The target is a putative ATP-dependent zinc protease domain-containing protein from Alphaproteobacteria.

Target sequence: MTQKTKLKLPKPELSVIGWMEMVGLPEIGLNSIKAKIDTGARTSALHALNIEPFDQDGETWVRFQAQLSDDAPTQWVETPLHDQRLIKNTSGIPEERYVIRTHIALGSQSWPIAVSLTDRRNMRFPMIVGRSALKKRNIAVHTRRAYLTTAKPNNT

Starting minibinder sequence: MTEAELKAFYTNLPKAMAKAKSYEEVIEWFIEHGLKSPEYMAKLKEYVASYEEFDKEEAEDANQ

A model of the two together, with the target as the first chain:
Amino acid sequence: MTQKTKLKLPKPELSVIGWMEMVGLPEIGLNSIKAKIDTGARTSALHALNIEPFDQDGETWVRFQAQLSDDAPTQWVETPLHDQRLIKNTSGIPEERYVIRTHIALGSQSWPIAVSLTDRRNMRFPMIVGRSALKKRNIAVHTRRAYLTTAKPNNT
Amino acid sequence: MTEAELKAFYTNLPKAMAKAKSYEEVIEWFIEHGLKSPEYMAKLKEYVASYEEFDKEEAEDANQ
Repeated sequence: MTQKTKLKLPKPELSVIGWMEMVGLPEIGLNSIKAKIDTGARTSALHALNIEPFDQDGETWVRFQAQLSDDAPTQWVETPLHDQRLIKNTSGIPEERYVIRTHIALGSQSWPIAVSLTDRRNMRFPMIVGRSALKKRNIAVHTRRAYLTTAKPNNT
Repeated sequence: MTEAELKAFYTNLPKAMAKAKSYEEVIEWFIEHGLKSPEYMAKLKEYVASYEEFDKEEAEDANQ
């Protein structure tokens, strides 16, 4: 069931999401990721370890280990590299990061986003969803409510 | 679509996109590899259209 009581109308109807949601990146096999929705960040970020570019079939790919919580096993991902960008870290200092392009799944919606890869040492949010990911959608963020369009993560 | 079919779709999509020179070739790649049921083609067409729009919007952003 959708989070709100009203039947959604055809686009451009506004969707309201919580400041935290569970999202998926199904093309890379990550189906349940706790994400902070962070309009203060331009580019989305995913926690990744051991990030390495490599060449395959004339294209540059990136491989990395995803880890979706402190106690979760790591999971290797390989996917085409989309870009390299200078992206400011939390201290405002530009760092060069590998960027992938992939669909995000959020509630009943799915659309492509750019996601930077970085070691986010703080595992509370293995992913942040930045404002560039939201501008293509008719989405507003509720700053006091979480999980308006997705289920809370289970305790196990 | 079954869970196995979805997994196959997500496993094969980046392979097809890496080899293809156009999104039309991505669709042909799926057909050649037997991944051509109506459900597969509907999902693939949606994904290709979404990626075409993403590419267009990125190009517009780069020009600003």

All structures and binding effects described here are computed, and none has been measured.

Problem: The binder's Tyr51, in helix 3, hydrogen bonds to target Glu27 and His103 and nestles among those residues, Arg101 and Pro112. What does Y51N do?

Solution: Predicted binding is greatly reduced, and the candidate has no reliable placement on the target. Asparagine can form hydrogen bonds, but it probably lacks the reach and broad ring needed to span this site. The starting design remains the current lead.

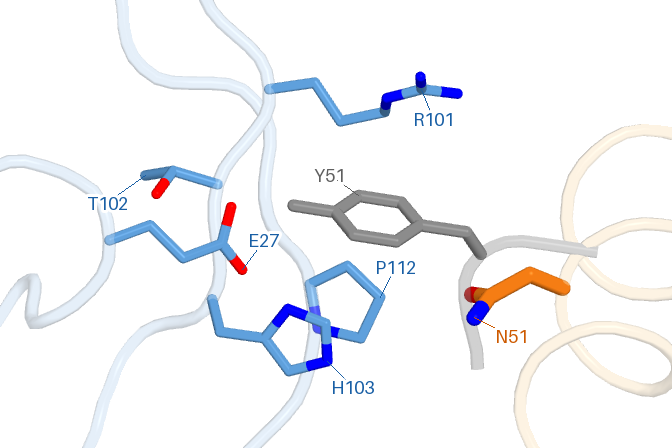
Y51N is overlaid on the lead's pose, with the old side chain gray, the new one orange, and target residues including Glu27, Arg101 and His103 blue. Here and below, any dashes link polar atoms that lie close in one sampled model; the text goes by what most predictions agree on, which may be fewer bonds.

Problem: One turn earlier in helix 3, binder Tyr47 lies against target Glu27 and His103. How does Y47L fare?

Solution: It comes out far behind in the prediction and is dropped. Leucine keeps the His103 contact but loses Glu27, and binder Pro14 parts from target Pro80. That distant loss suggests a change in how the whole binder sits.

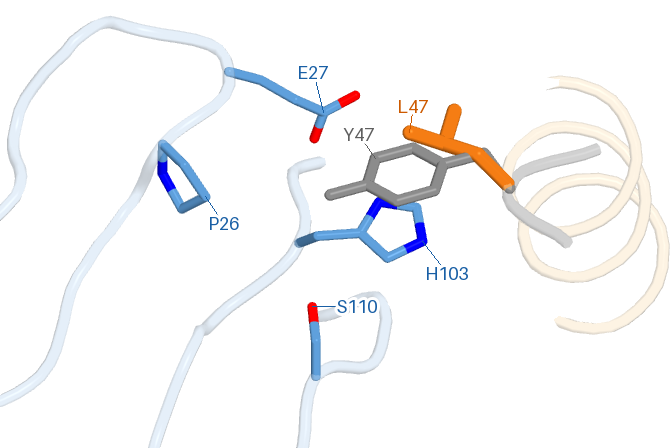
Y47L is shown with target Pro26, Glu27, His103 and Ser110.

Problem: Y47K replaces the same binder tyrosine with a positive side chain, beside the target's acidic Glu27. What happens?

Solution: The substitution is predicted to destabilize the complex severely, so Tyr47 stays. No dependable binding arrangement emerges. A flexible lysine may be a poor substitute for the ring's packing surface, even with an opposite charge nearby.

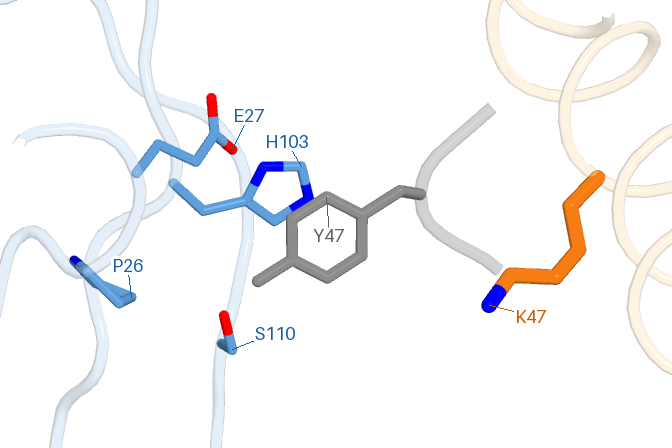
Y47K is overlaid on the lead's pose near target Glu27 and His103.

Problem: A candidate combines M17F, S50Y, E57R and E58K. Binder Met17, in helix 1, grazes target Arg101. In helix 3, Ser50 touches target Pro112, Glu57 forms a salt bridge with target Lys136, and Glu58 pairs with target Arg85 while hydrogen bonding to His82. How does it compare?

Solution: It is a much poorer predicted binder, with no trustworthy bound structure, and is set aside. Both charge reversals put positive side chains opposite positive target residues, a plausible cause, although the two added rings could also contribute.

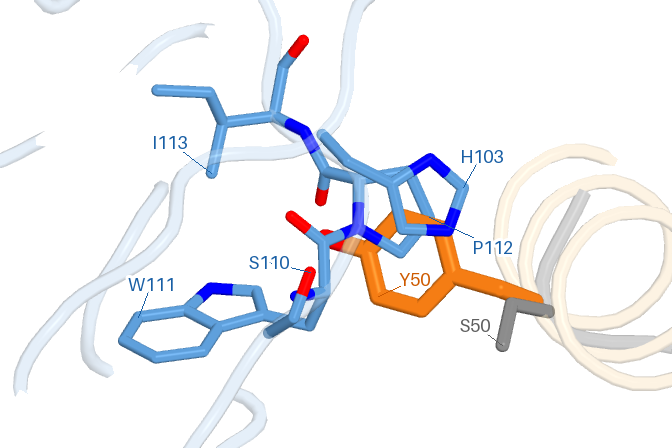
S50Y is overlaid on the lead's pose near target His103, Trp111 and Pro112.

Problem: Binder Lys21, in a loop, has no lasting target contact. In helix 3, Tyr47 meets target Glu27 and His103, Ser50 meets Pro112, and Phe54 covers Arg101, Pro112 and Ile113. What follows from K21S, Y47L, S50E and F54L together?

Solution: The set is predicted to diminish binding sharply, and the current lead stands. The candidate cannot be placed with confidence. Y47L was very costly alone and may be enough to explain this, so little can be said about the other three.

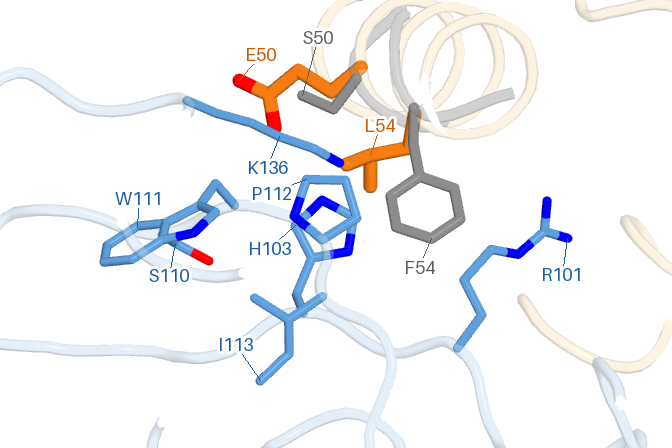
F54L and S50E are overlaid on the lead's pose near target Arg101, His103, Pro112 and Ile113.

Problem: What about F54V alone, at the binder position that covers target Arg101, Pro112 and Ile113?

Solution: Predicted binding is reduced by a wide margin, leaving the docking uncertain, and Phe54 is retained. Valine is hydrophobic too, but it is short and less suited to a helix. This patch probably needs the reach and flat face of the ring.

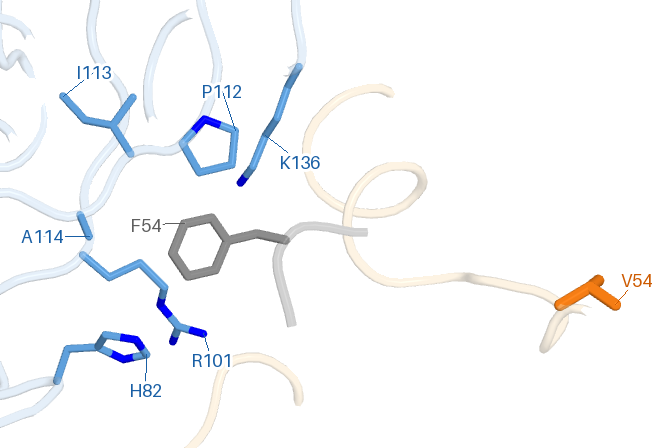
F54V is overlaid on the lead's pose near target Arg101, Pro112 and Ile113.

Problem: Near the end of helix 3, binder Asp61 forms a salt bridge with target Lys135. What is the effect of D61Y?

Solution: Predicted binding is essentially unchanged, and the substitution is not adopted. Tyrosine leans against Lys135, while binder Glu58 loses its packing with target His82. Lysine has a hydrocarbon stem as well as a charged tip, so ring contact may make up for the lost ion pair.

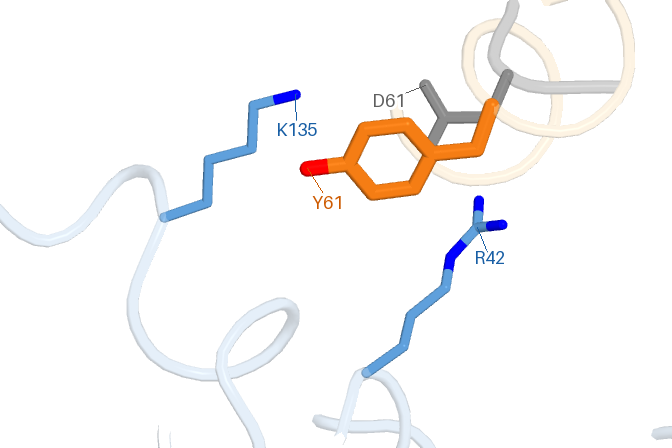
D61Y appears with target Arg42 and Lys135.

Problem: Binder Pro14, in helix 1, rests on target Pro80. How does the complex respond to P14K?

Solution: Predicted binding is improved, and this candidate becomes the current lead. Lys14 keeps the Pro80 contact, lies along target Thr79 and hydrogen bonds to the backbone of Glu78. The longer side chain plausibly helps by engaging more of this target strand, and removing proline may also ease the helix.

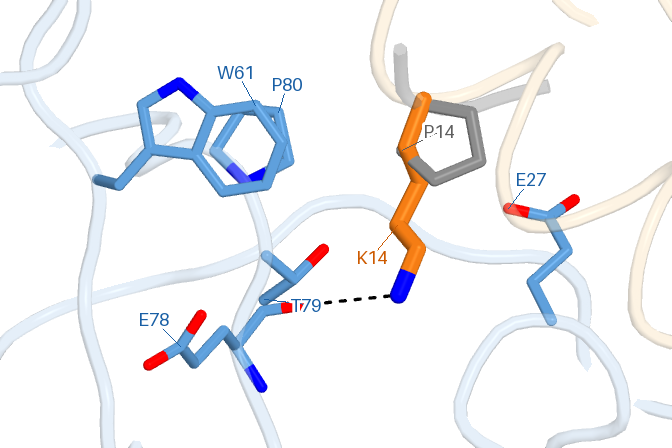
P14K is shown with target Trp61, Glu78, Thr79 and Pro80.

Problem: I31K and H33R in helix 2 arrive with Y40I and K45N in helix 3. None of the original binder residues touches the target consistently. What is the result?

Solution: The candidate comes out ahead in the prediction, and all four substitutions join Lys14 in the current lead. The new side chains also lack lasting target contacts. Elsewhere, binder Lys19 gains a hydrogen bond to the backbone of target Asp57, while binder Tyr51 loses its bond to target His103. An indirect effect on the fold is possible, but the contacts do not clearly explain the gain, and no single substitution can be credited.

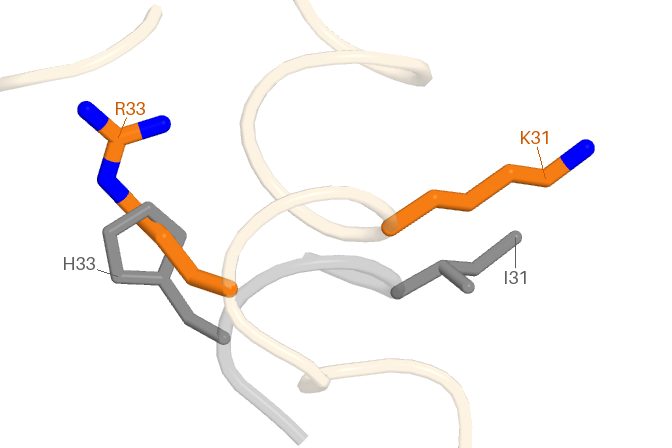
I31K and H33R are shown, with no target residue close enough to draw.

Problem: In the current lead, Leu13 of helix 1 only brushes target Glu27. What does L13Y bring?

Solution: The prediction puts the two designs about level, so Leu13 stays. Tyrosine makes the same glancing contact, suggesting that its ring and hydroxyl find little to engage here.

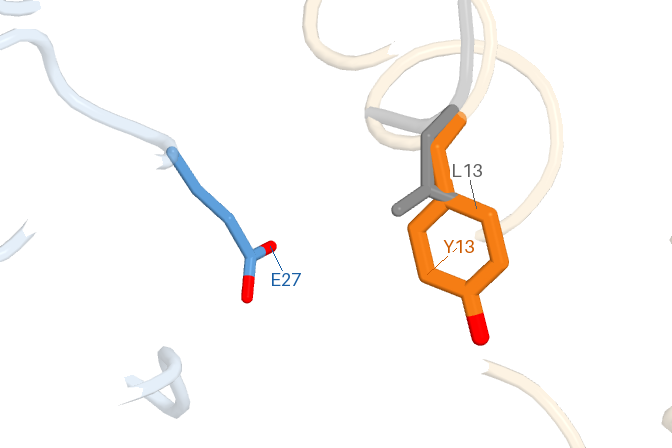
L13Y appears beside target Glu27.

Problem: Consider M17E, A18S, Y23R and F54I. In helix 1, binder Met17 grazes target Arg101, and Ala18 tucks against target Trp61 and Pro80. Binder Tyr23, in helix 2, hydrogen bonds to Arg101, while Phe54 now covers target Arg101, Pro112, Ile113 and Ala114. Where does this candidate land?

Solution: It falls far behind in the prediction and is discarded, with no well-defined complex. Three substitutions alter the surroundings of Arg101, removing two rings and bringing in another arginine. Disruption there is a reasonable guess, though the individual effects cannot be separated.

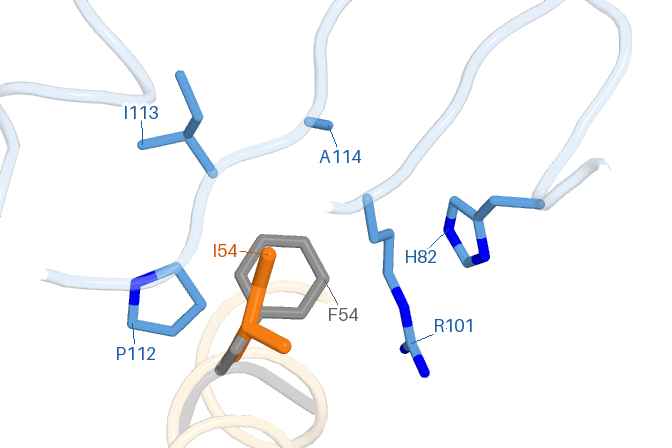
F54I is shown with target Arg101, Pro112, Ile113 and Ala114.

Problem: Binder Lys14 bonds to the backbone of target Glu78 and lies along Thr79 and Pro80. What happens when K14P restores the original proline?

Solution: Predicted binding is about the same, and the current lead keeps lysine. Proline contacts target Trp61 and Pro80, binder Leu13 settles against target Glu27, and binder Ser50 loses a hydrogen bond to target His103. The added packing may offset the lost bonds, so the advantage of lysine seems to depend on the rest of the sequence.

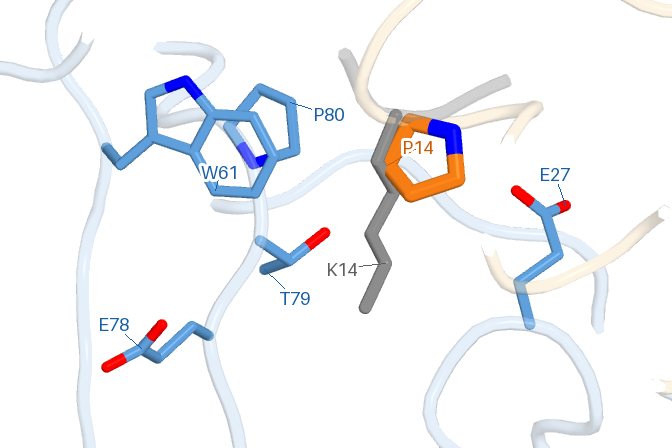
K14P appears with target Trp61, Glu78, Thr79 and Pro80.

Problem: Binder Ser22 sits in the loop before helix 2, without a regular partner on the target. How does S22N fare?

Solution: It leaves predicted binding effectively unchanged and is not carried forward. Asparagine finds no partner either, and the loop probably accommodates both small polar residues.

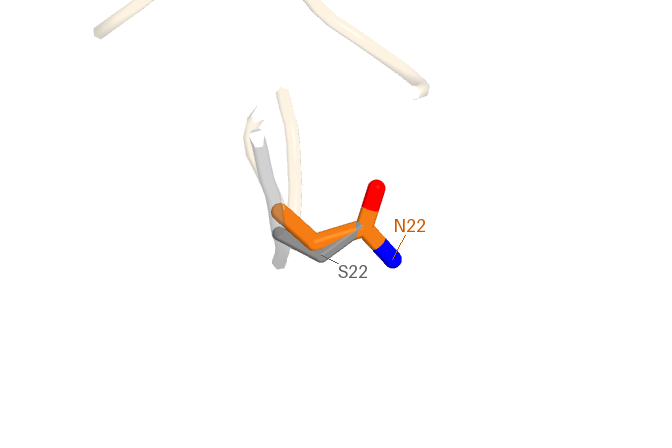
S22N is shown, with no target residue within drawing range.

Problem: A candidate carries Y10R, K15R, Y23D and E60Y. In helix 1, binder Tyr10 lies on target Pro26 and Glu27, and Lys15 skims target Trp61. Binder Tyr23 hydrogen bonds to target Arg101, and Glu60, in helix 3, forms a salt bridge with target Lys136. What is predicted?

Solution: The combination is predicted to destabilize the complex greatly and is rejected. Its position on the target is unresolved. Giving up two interface tyrosines and an ion pair at once may be too much, but the share of each is unknown.

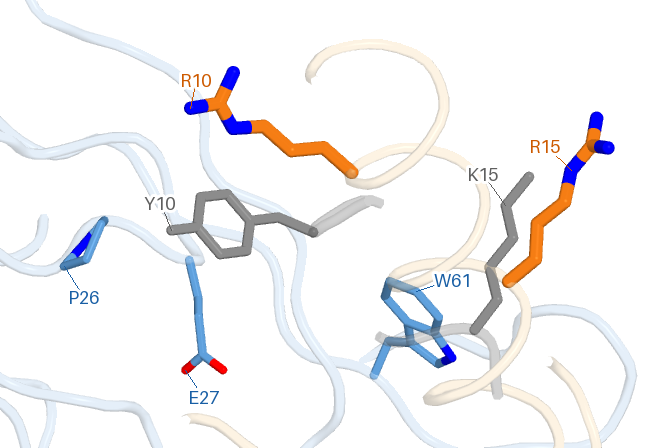
K15R and Y10R are overlaid on the lead's pose near target Pro26, Glu27 and Trp61.

Problem: L13K puts a positive charge where binder Leu13 lightly touches target Glu27. What does that do?

Solution: The candidate is a poorer predicted binder, so leucine remains. Lys13 does form a salt bridge with Glu27. The pair may not repay the cost of drawing charged groups out of water, or the binder's own packing may prefer a largely nonpolar residue here, which would fit the tolerance of tyrosine.

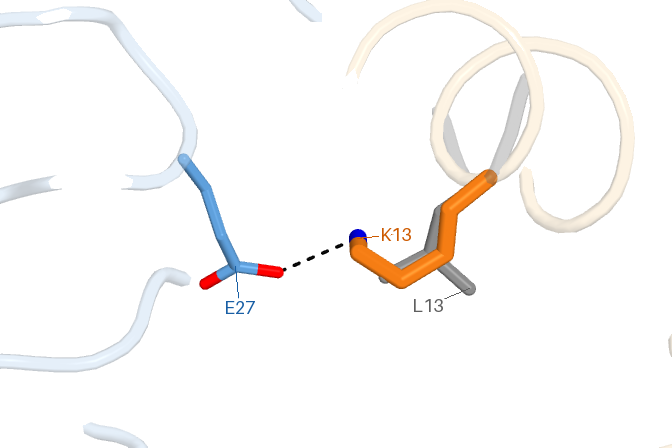
L13K is drawn next to target Glu27.

Problem: K14L and Y47K come with the reversions K31I and I40Y. Binder Lys14 engages target Glu78, Thr79 and Pro80, Tyr47 rests on target Glu27 and His103, and binder Lys31 and Ile40 have no persistent target contacts. How does this set perform?

Solution: Predicted binding is much reduced, and the current lead holds. The binder shifts on the target. Its Lys47 forms a salt bridge with Glu27 and touches His103, but Leu14, Ile31 and Tyr40 make no lasting contact, and Tyr23 loses its hydrogen bond to target Arg101. Given its earlier result alone, Y47K is a likely contributor despite the new ion pair.

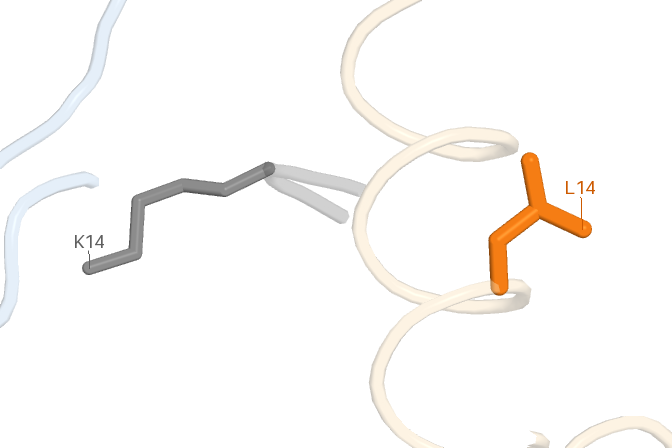
K14L is shown with the old binder overlaid on the new pose and no target residue near enough to draw.

Problem: Y47E places an acidic side chain where binder Tyr47 meets target Glu27 and His103. What is the outcome?

Solution: This is predicted to diminish binding drastically, and it is not kept. No convincing bound arrangement is found. Repulsion from Glu27 probably adds to the loss of the ring's packing.

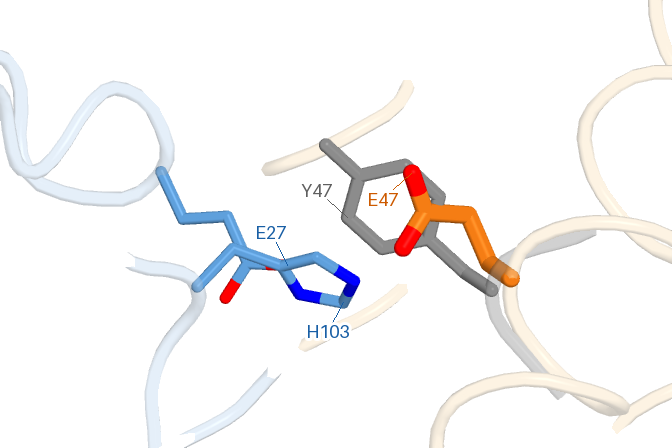
Y47E appears with target Glu27 and His103.

Problem: Take L13F, K15E, A18D and F54L. Binder Leu13 and Lys15 brush target Glu27 and Trp61, respectively. Binder Ala18 fits against target Trp61 and Pro80, and Phe54 covers target Arg101 and Pro112 through Ala114. How does the candidate compare?

Solution: It is a far poorer predicted binder, with no secure placement, and the current lead is retained. Aspartate may be unwelcome against the tryptophan and proline rings, and leucine may cover less than phenylalanine. Neither effect is isolated here.

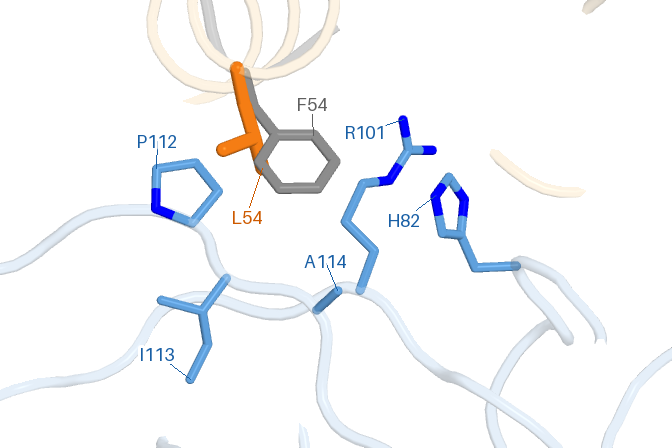
F54L is overlaid on the lead's pose near target Arg101, Pro112, Ile113 and Ala114.

Problem: A candidate joins K14L, S22N, Y47V and A62L. Binder Lys14 contacts target Glu78 through Pro80, and Tyr47 contacts target Glu27 and His103. Binder Ser22 in the loop and Ala62 in helix 3 have no regular target partners. What results?

Solution: Predicted binding is roughly unchanged, and the set is not adopted. Leu14 packs against target Trp61, Thr79 and Pro80, while Val47 only skims Glu27 and His103. Binder Leu13 gains packing with Glu27, and Ser50 trades its hydrogen bond to His103 for packing. These contacts may compensate for the smaller residue at position 47. Tyrosine is thus dispensable there in this combination, although valine alone is untested.

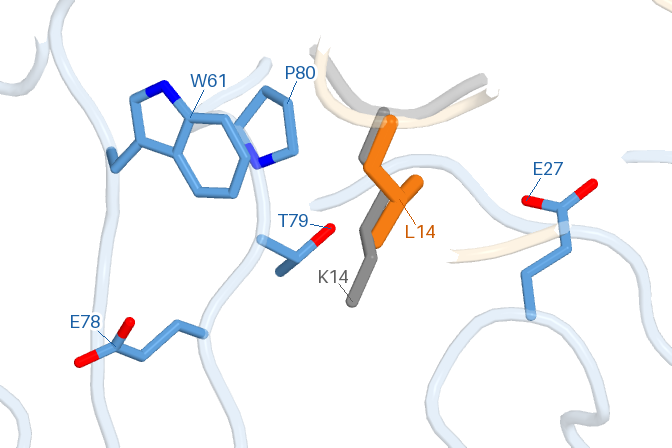
K14L is shown with target Trp61, Glu78, Thr79 and Pro80.

The best design overall carries P14K, I31K, H33R, Y40I and K45N, and it is a far better predicted binder than the starting design.

Final sequence: MTEAELKAFYTNLKKAMAKAKSYEEVIEWFKERGLKSPEIMAKLNEYVASYEEFDKEEAEDANQ

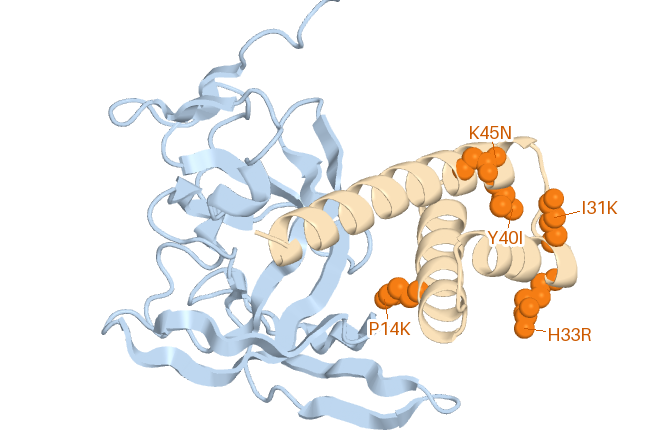
The whole final complex shows the target in pale blue and the binder in pale orange, with side chains that differ from the start as orange spheres.

The predictions favor an aromatic center on binder helix 3. Tyr51 bonds to target Glu27 and packs among Arg101, His103 and Pro112, while Phe54 covers Arg101 and Pro112 through Ala114. Every candidate that replaces either ring falls far behind. Tyrosine is also the best-supported choice at binder position 47, where leucine, lysine and glutamate are strongly disfavored and valine is tolerated in one combination.

Further along that helix, the favored design sets Asp55, Glu58, Glu60 and Asp61 opposite target Arg101, Arg85, Lys136 and Lys135, respectively, although position 61 also accepts tyrosine. Elsewhere it keeps Tyr10 on target Pro26 and Glu27, a small Ala18 against target Trp61 and Pro80, and Tyr23 bonded to target Arg101. These three are changed only in groups, so their individual importance is less certain. Binder Lys14 and Lys19 reach the target's backbone, with some latitude at position 14, and positions outside the interface can matter too.

The predictions argue against shrinking the central rings, against placing charge at binder position 47 or lysine at 13, and, more tentatively, against reversing the acidic charges of helix 3. Near target Glu27 they favor uncharged packing over an added salt bridge.